The target is a PIN domain-containing protein from Actinomycetota. Its binding site joins two mostly helical stretches, one largely hydrophobic and the other rich in acidic side chains. The binder is a nanobody, numbered sequentially along its chain.

Target sequence: MKPARRRVVLDTNVYISAYGLGGKPAALMRAAILSEYTLITSPAILTEVADKLYEVLGFDDEHVRDVIRQIARVAEVVRPTDRVHILADDADNRVLECAVAGEADLIVSGDKHLLDLGAYESVRVARVAELLGEMRL

Starting binder: QVQLQESGGGLVQPGGSLRLSCAASGDISSFYFLGWYRQSPGKQRELVATISRRGRRYHVYSVKGRFTISRENAKNAWYLQMNSLKPEDTGVYYCHAWLGISSTSWGQGTQVTVSS

Modelled complex:
Amino acid sequence: MKPARRRVVLDTNVYISAYGLGGKPAALMRAAILSEYTLITSPAILTEVADKLYEVLGFDDEHVRDVIRQIARVAEVVRPTDRVHILADDADNRVLECAVAGEADLIVSGDKHLLDLGAYESVRVARVAELLGEMRL
Amino acid sequence: QVQLQESGGGLVQPGGSLRLSCAASGDISSFYFLGWYRQSPGKQRELVATISRRGRRYHVYSVKGRFTISRENAKNAWYLQMNSLKPEDTGVYYCHAWLGISSTSWGQGTQVTVSS
């Protein structure tokens, strides 16, 4: 019996940690490339990732473009039509609406506000290490 | 795998200067970014400065104008010139090299202490 692949949305800061520090966030990105889970994202999340790669990590425009192209090639890109307004941080709301529109099983984040929410509709919030452990990675 | 070793840390008075060096065991010319991070007691490791393959330098706001990152590809090394040091700059400084999502390296760290 073949297990269903998890459908996962990553919070922007998980991407930034993966590309800036490596470690477990980088392992999670490698797992997406290897199709160990289905990565879900949206134009809003990709825009925020691009901005932070440039502003926070100092990537130049060419490098930012290459990273975003890689993510978009691997991920299923969804375009939410319903806005979510349940958190004070609009970036977190963009993650929630992406997860709903993409029928995600979970959101992976280290953000306190998302983790404290715990779940939204049928979408669970988890830490990077938790997902890696579930995939035995 | 490229091994990285920091040097140049130490104890210095406020207003003083230090120059950190990172020596790599192999060719660094293809790395997308080379960087310096620091970790102060009780805090998470934070970015200080990066220099891209094309030489674009980036410094976080708290050190801009006081610190300067540079690189010497021919020597497989990069540097952090730290001027006008403040007690808040105290911490362990790590050099970092990034080639791709699967190919990053960290040094072991060098202690910088700014104290009167």

All structures and binding changes here come from computer prediction, not from experiments. Each trial alters the reference, meaning the best design so far, and is compared with it.

## Trial 1: position 50

Binder Thr50, in CDR2, hydrogen-bonds to the backbone of target Leu57. Is binding enhanced by T50R?

No, predicted binding is greatly diminished. No reliable pose emerges, perhaps because arginine is too long for a spot so near the target's backbone.

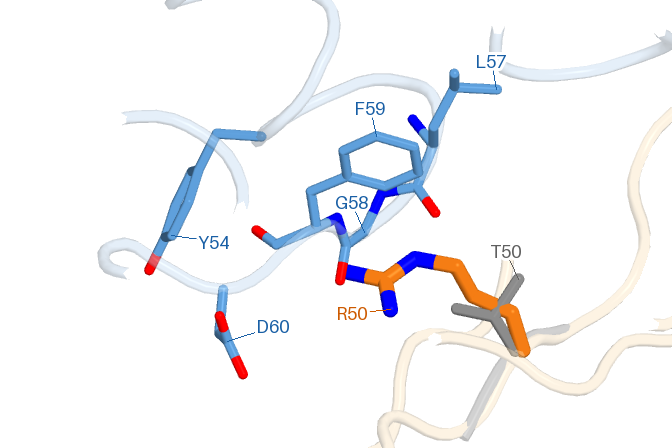
T50R is shown near target Tyr54 and Leu57 through Asp60, with the old side chain gray, the new one orange and target residues blue. Dashes in these pictures mark polar contacts in a single prediction; the description keeps to bonds found in a majority of the models.

## Trial 2: positions 32 and 56

Binder Tyr32, in CDR1, rests against target His63, while binder Arg56, in CDR2, hydrogen-bonds to target Tyr54, Gly58 and Phe59. With Y32H/R56L, is binding tightened or loosened?

Much loosened, by the look of the prediction. The binder cannot be placed with confidence. Leucine cannot make arginine's side-chain hydrogen bonds, but either change could be responsible.

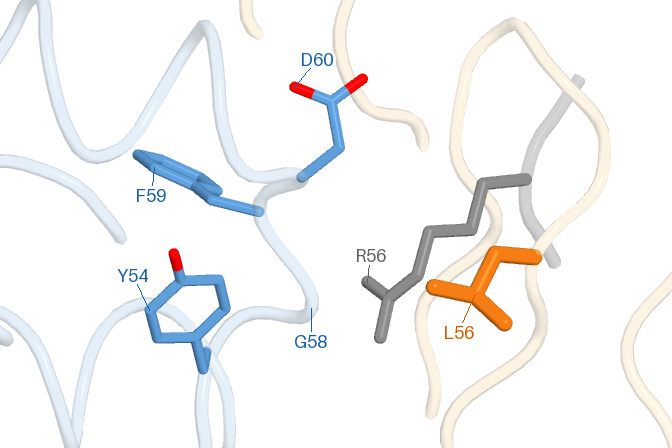
R56L is shown with target Tyr54, Gly58, Phe59 and Asp60.

## Trial 3: position 102

Binder Ser102, in CDR3, only grazes target Arg30. How does S102L rate as a change?

Highly beneficial to predicted binding, so it becomes the reference. Leu102 settles against target Ala18, Tyr19, Ala26, Met29 and Arg30, a patch previously held by binder Ile101, which now lies by target Asp66 and Gln70. Covering this largely nonpolar surface with leucine probably outweighs the hydrogen bonds lost in CDR2.

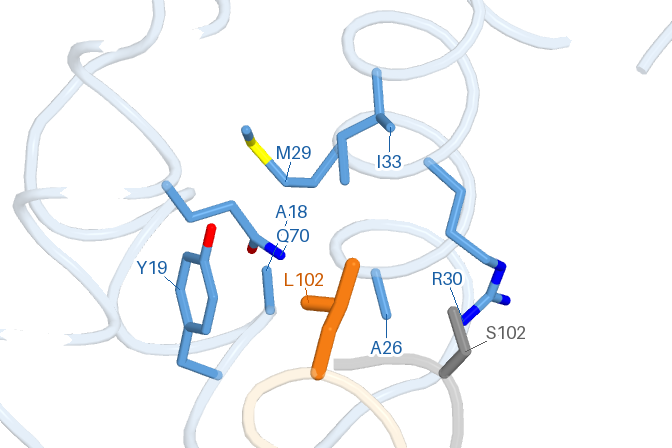
S102L is shown with target Ala18, Tyr19, Ala26, Met29 and Arg30.

## Trial 4: positions 52 and 101

Binder Ser52, in CDR2, brushes target Asp60, and binder Ile101 leans on target Asp66 and Gln70. Does S52I/I101A enhance binding?

No, it is predicted to be far weaker, with no dependable pose. Isoleucine may crowd the aspartate, or alanine may leave a gap; this pair cannot separate the two.

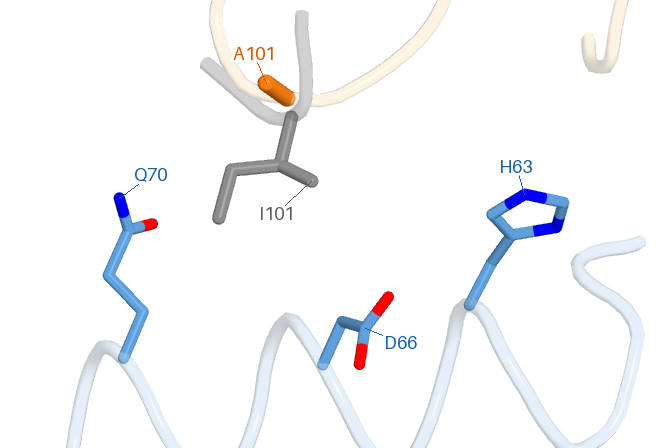
I101A is shown with target His63, Asp66 and Gln70.

## Trial 5: position 33

Binder Phe33, in CDR1, lies against target Gly58, Phe59, Asp60 and His63. Does F33Y tighten or loosen binding?

It loosens it, according to the model. Of those partners, Tyr33 keeps only His63, and binder Tyr58 loses its hydrogen bond to the backbone of target Glu55. The added hydroxyl may not fit here.

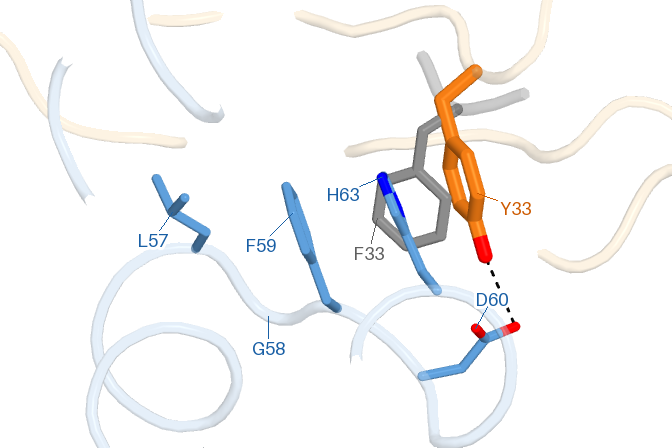
F33Y is shown with target Leu57 through Asp60, and His63.

## Trial 6: position 56

In this reference, binder Arg56 makes only glancing contact with target Tyr54, Phe59 and Asp60. How does R56L rate alone?

Most likely harmful, as modelled binding falls. Leu56 just skims target Asp60. Such light contacts explain little, though a positive charge may be useful beside this acidic surface.

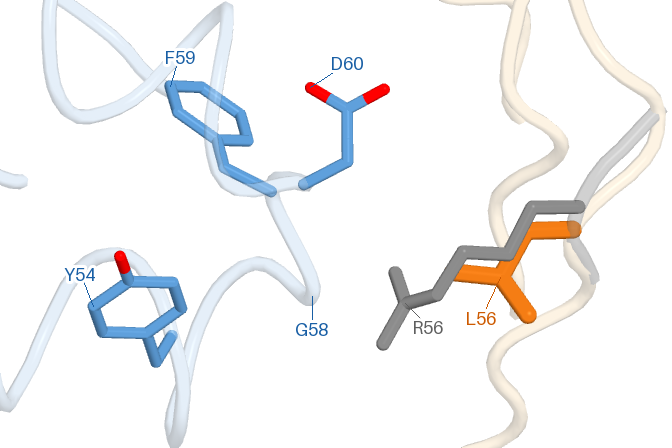
R56L is shown beside target Tyr54, Gly58, Phe59 and Asp60.

## Trial 7: positions 33 and 58

Binder Phe33 spans target Gly58 through Asp60, and His63. Binder Tyr58, in CDR2, touches target Gly58 and hydrogen-bonds to the backbone of target Glu55. Is binding enhanced by F33D/Y58W?

Yes, it is enhanced in the prediction, and both changes are carried forward. Trp58 keeps tyrosine's contacts and adds target Val56. Asp33 touches target Phe59 but sits near the like charge of target Asp60. The broader ring may offset that repulsion, though neither change is tested alone.

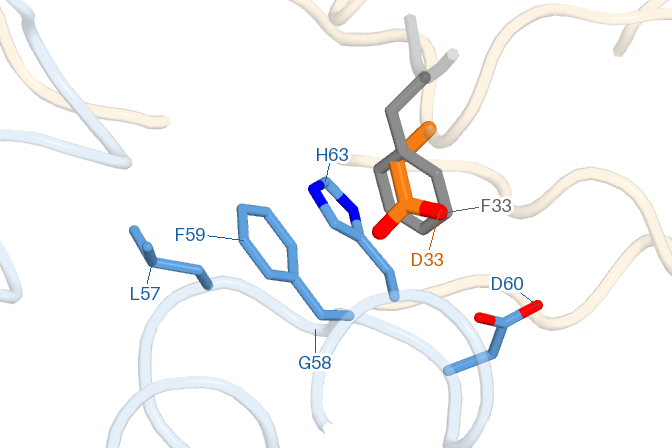
F33D is shown with target Leu57 through Asp60, and His63.

## Trial 8: position 52

Binder Ser52 now sits against target Asp60. With S52K, is binding tightened or loosened?

Sharply loosened, the prediction suggests. Lys52 stays against target Asp60 and hydrogen-bonds to the backbone of target Gly58, but binder Arg56 and Trp58 lose their backbone bonds to target Gly58 and Glu55, respectively. Despite its complementary charge, lysine seems to displace its neighbors. Isoleucine may have posed a similar problem of size.

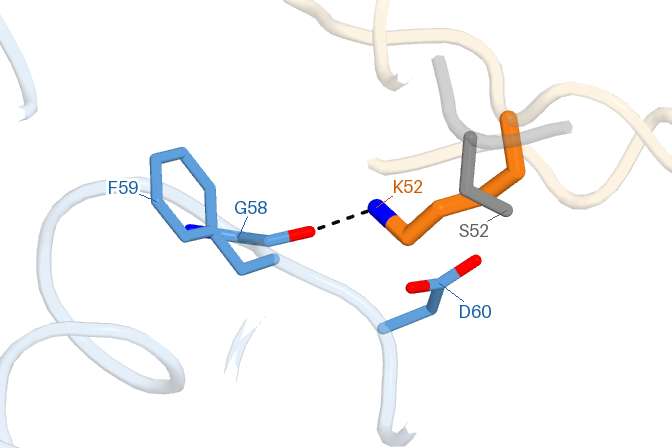
S52K is shown with target Gly58, Phe59 and Asp60.

## Trial 9: position 102

Binder Leu102 nestles against target Tyr19 and Met29. How does L102G rate?

Harmful to computed binding. Gly102 scarcely reaches target Tyr19, and binder Ile101 loses its contact there too. As the comparison with serine suggested, this patch seems to reward a sizable hydrophobic side chain.

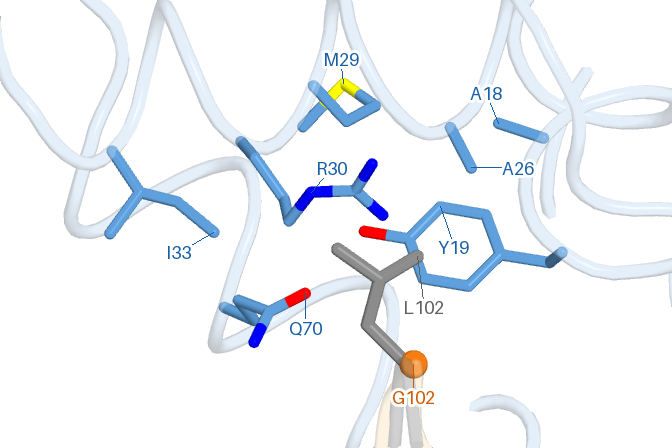
L102G is shown with target Ala18, Tyr19, Ala26, Met29 and Arg30.

## Trial 10: positions 32, 33 and 98

Binder Tyr32 touches target His63 and hydrogen-bonds to target Asp66, and binder Asp33 meets target Phe59. Binder Trp98, in CDR3, bonds to the backbone of target Tyr19 and touches target Gly20, Phe59 and His63. Does Y32N/D33H/W98Q enhance binding?

No, predicted binding is diminished. Asn32 and His33 both hydrogen-bond to target His63, and Gln98 adds a bond to the backbone of target Gly20, but position 32 loses target Asp66. Extra hydrogen bonds need not mean a better design, and no single change can be blamed.

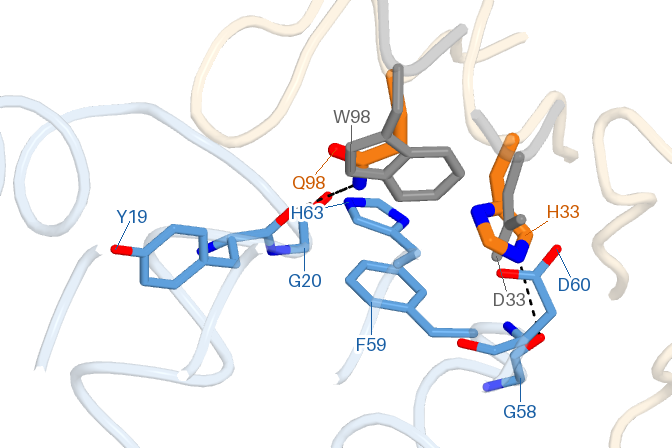
W98Q and D33H are shown with target Tyr19, Gly20, Phe59, Asp60 and His63.

## Trial 11: position 32

Binder Tyr32 bridges target His63 and Asp66. Does Y32A tighten or loosen binding?

Loosened is the model's answer. Ala32 still touches target His63 but cannot reach Asp66. This lone change suggests that tyrosine's length and hydroxyl are useful.

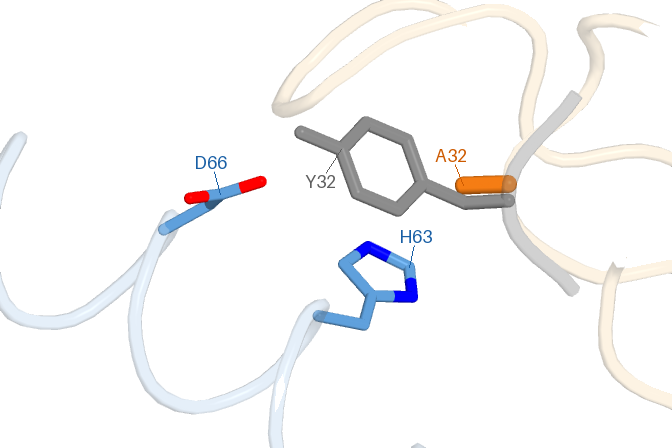
Y32A is shown with target His63 and Asp66.

## Trial 12: position 98

Binder Trp98 lies among target Gly20, Phe59 and His63, bonded to the backbone of target Tyr19. How does W98R rate?

Beneficial, going by the prediction, and it joins the reference. Arg98 keeps the backbone bond and the contacts with target Phe59 and His63, while binder Arg54 and Arg56 gain contacts along the acidic stretch. Arginine offers both reach and hydrogen-bond donors, and its charge may suit this surface.

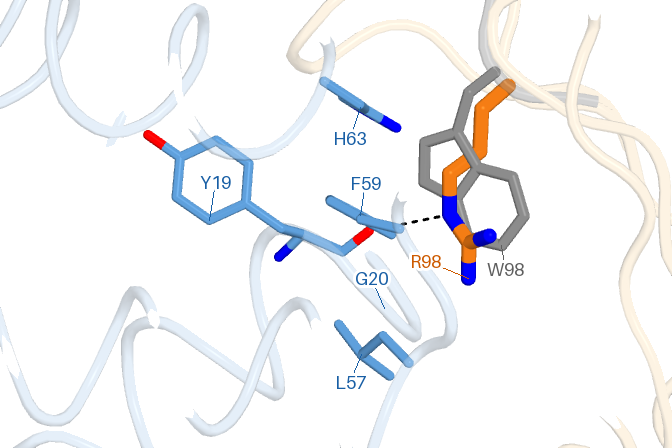
W98R is shown with target Tyr19, Gly20, Leu57, Phe59 and His63.

## Trial 13: positions 33, 58 and 104

Binder Asp33 now only brushes target Phe59 and His63. Binder Trp58 covers target Val56 and Gly58 and bonds to the backbone of target Glu55, while binder Thr104, in CDR3, has no steady partner. Is binding enhanced by D33V/W58F/T104Q?

Yes, modelled binding is enhanced, and all three are kept. Val33 rests on target Phe59, Phe58 keeps the packing without the hydrogen bond, and Gln104 bonds to the backbone of target Leu21. Binder Arg98 also gains a backbone bond to target Gly20. Shedding a negative charge and extending CDR3's reach could both help, but the credit cannot be divided.

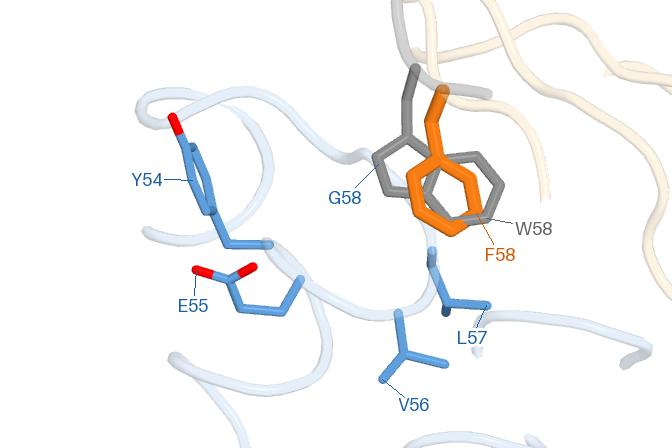
W58F is shown with target Tyr54 through Gly58.

## Trial 14: positions 32, 53 and 96

Binder Tyr32 holds target His63 and Asp66, binder Arg53 in CDR2 forms a salt bridge with target Glu62, and binder His96 in CDR3 grazes target Gly20. With Y32H/R53H/H96S, is binding tightened or loosened?

Greatly loosened, as computed. His32 loses target Asp66, His53 hardly reaches target Glu62, and Ser96 has no lasting contact. Binder Arg54 also loses its salt bridge to Glu62. Giving up both acidic partners is a plausible cause, though the changes are not separated.

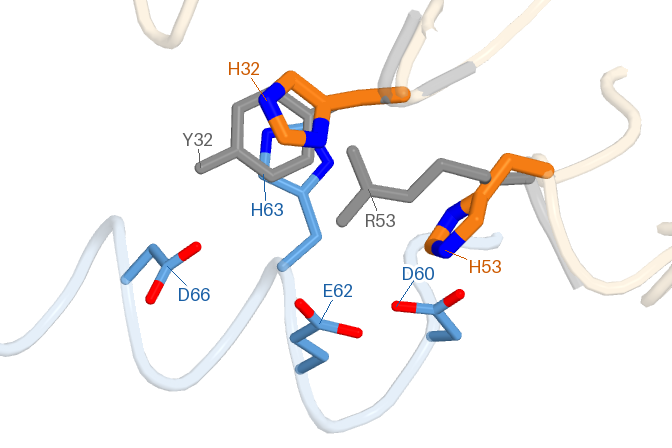
Y32H and R53H are shown with target Asp60, Glu62, His63 and Asp66.

## Trial 15: position 58

Binder Phe58 lies over target Val56 and Gly58. How does F58Y rate?

Most likely neutral for predicted binding, so the reference stays. Tyr58 touches the same residues, although binder Arg54 loses its salt bridge. The ring appears to matter more than the hydroxyl.

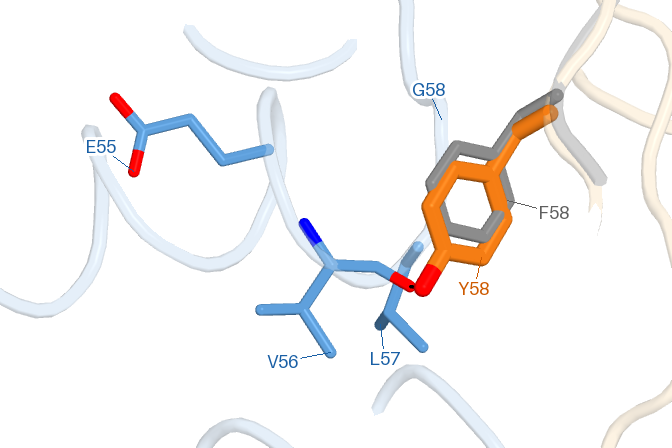
F58Y is shown with target Glu55 through Gly58.

## Trial 16: position 54

Binder Arg54, in CDR2, forms a salt bridge with target Glu62. Does R54K enhance binding?

No, predicted binding is essentially unaltered, and arginine stays. Lys54 turns to target Asp60, touching it and hydrogen-bonding through its own backbone. This particular salt bridge seems dispensable, perhaps because binder Arg53 can also engage Glu62.

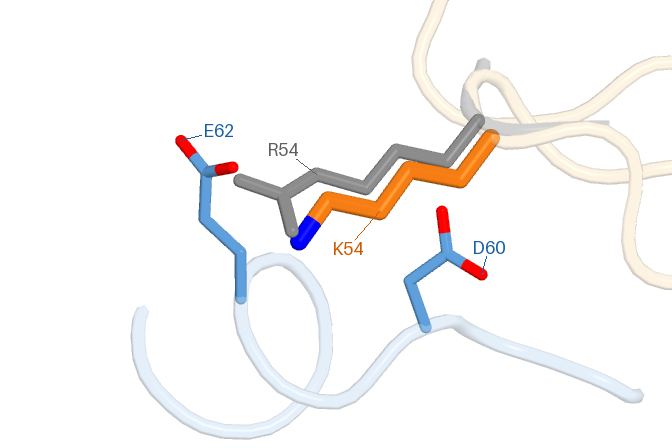
R54K is shown with target Asp60 and Glu62.

## Trial 17: positions 32, 98 and 101

Binder Tyr32 contacts target His63 and Asp66. Binder Arg98 bonds to the backbone of target Tyr19 and Gly20 and touches target His63, and binder Ile101 meets target Tyr19, Asp66, Val67 and Gln70. Does Y32S/R98N/I101M tighten or loosen binding?

It loosens it greatly, in the model. Ser32 keeps only target His63, Asn98 keeps only the bond to target Tyr19, and Met101 loses Tyr19. The thinner interface probably explains the fall, with no one change singled out.

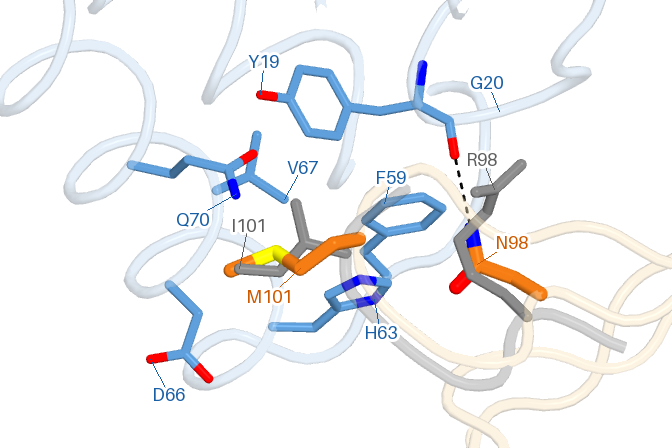
I101M and R98N are shown with target Tyr19, Gly20, His63, Asp66, Val67 and Gln70.

## What this target wants

The best design is that of trial 13. It carries F33V/Y58F/W98R/S102L/T104Q and is predicted to bind far better than the start, with a confidently modelled interface.

Final binder: QVQLQESGGGLVQPGGSLRLSCAASGDISSFYVLGWYRQSPGKQRELVATISRRGRRFHVYSVKGRFTISRENAKNAWYLQMNSLKPEDTGVYYCHARLGILSQSWGQGTQVTVSS

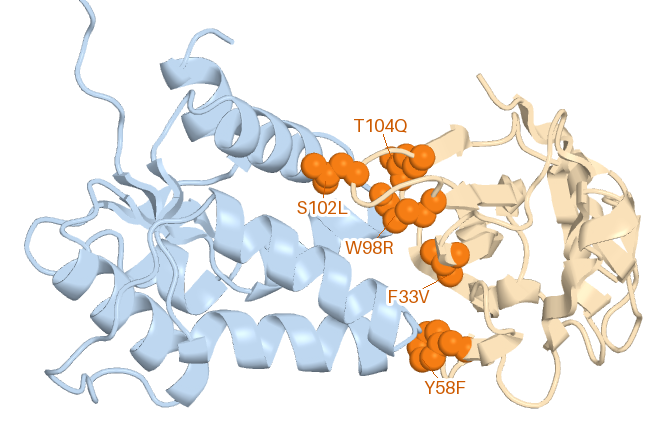
The final complex is shown with the target pale blue, the binder pale orange and side chains that differ from the start as orange spheres.

Single changes give the clearest lessons. The predictions favor a hydrophobic leucine at binder position 102 against target Tyr19 and Met29, arginine at 98 by the backbone of target Tyr19 and Gly20, and tyrosine at 32 reaching target Asp66. They prefer arginine to leucine at binder position 56, and accept phenylalanine or tyrosine at 58 and arginine or lysine at 54.

Binder Val33, Arg53, Ile101 and Gln104 also make contacts, but their support comes only from combined changes. Framework residues Tyr37, Arg45 and Trp106 around target Leu21, and Leu47 against target Leu57, remain untested.

The predictions argue against long, charged side chains at binder positions 50 and 52, tyrosine at 33, and shrinking 32 or 102. They favor small polar residues beside the target's Leu57 to Asp60 stretch, positive charge near its acidic side chains, and nonpolar cover over Tyr19 and Met29.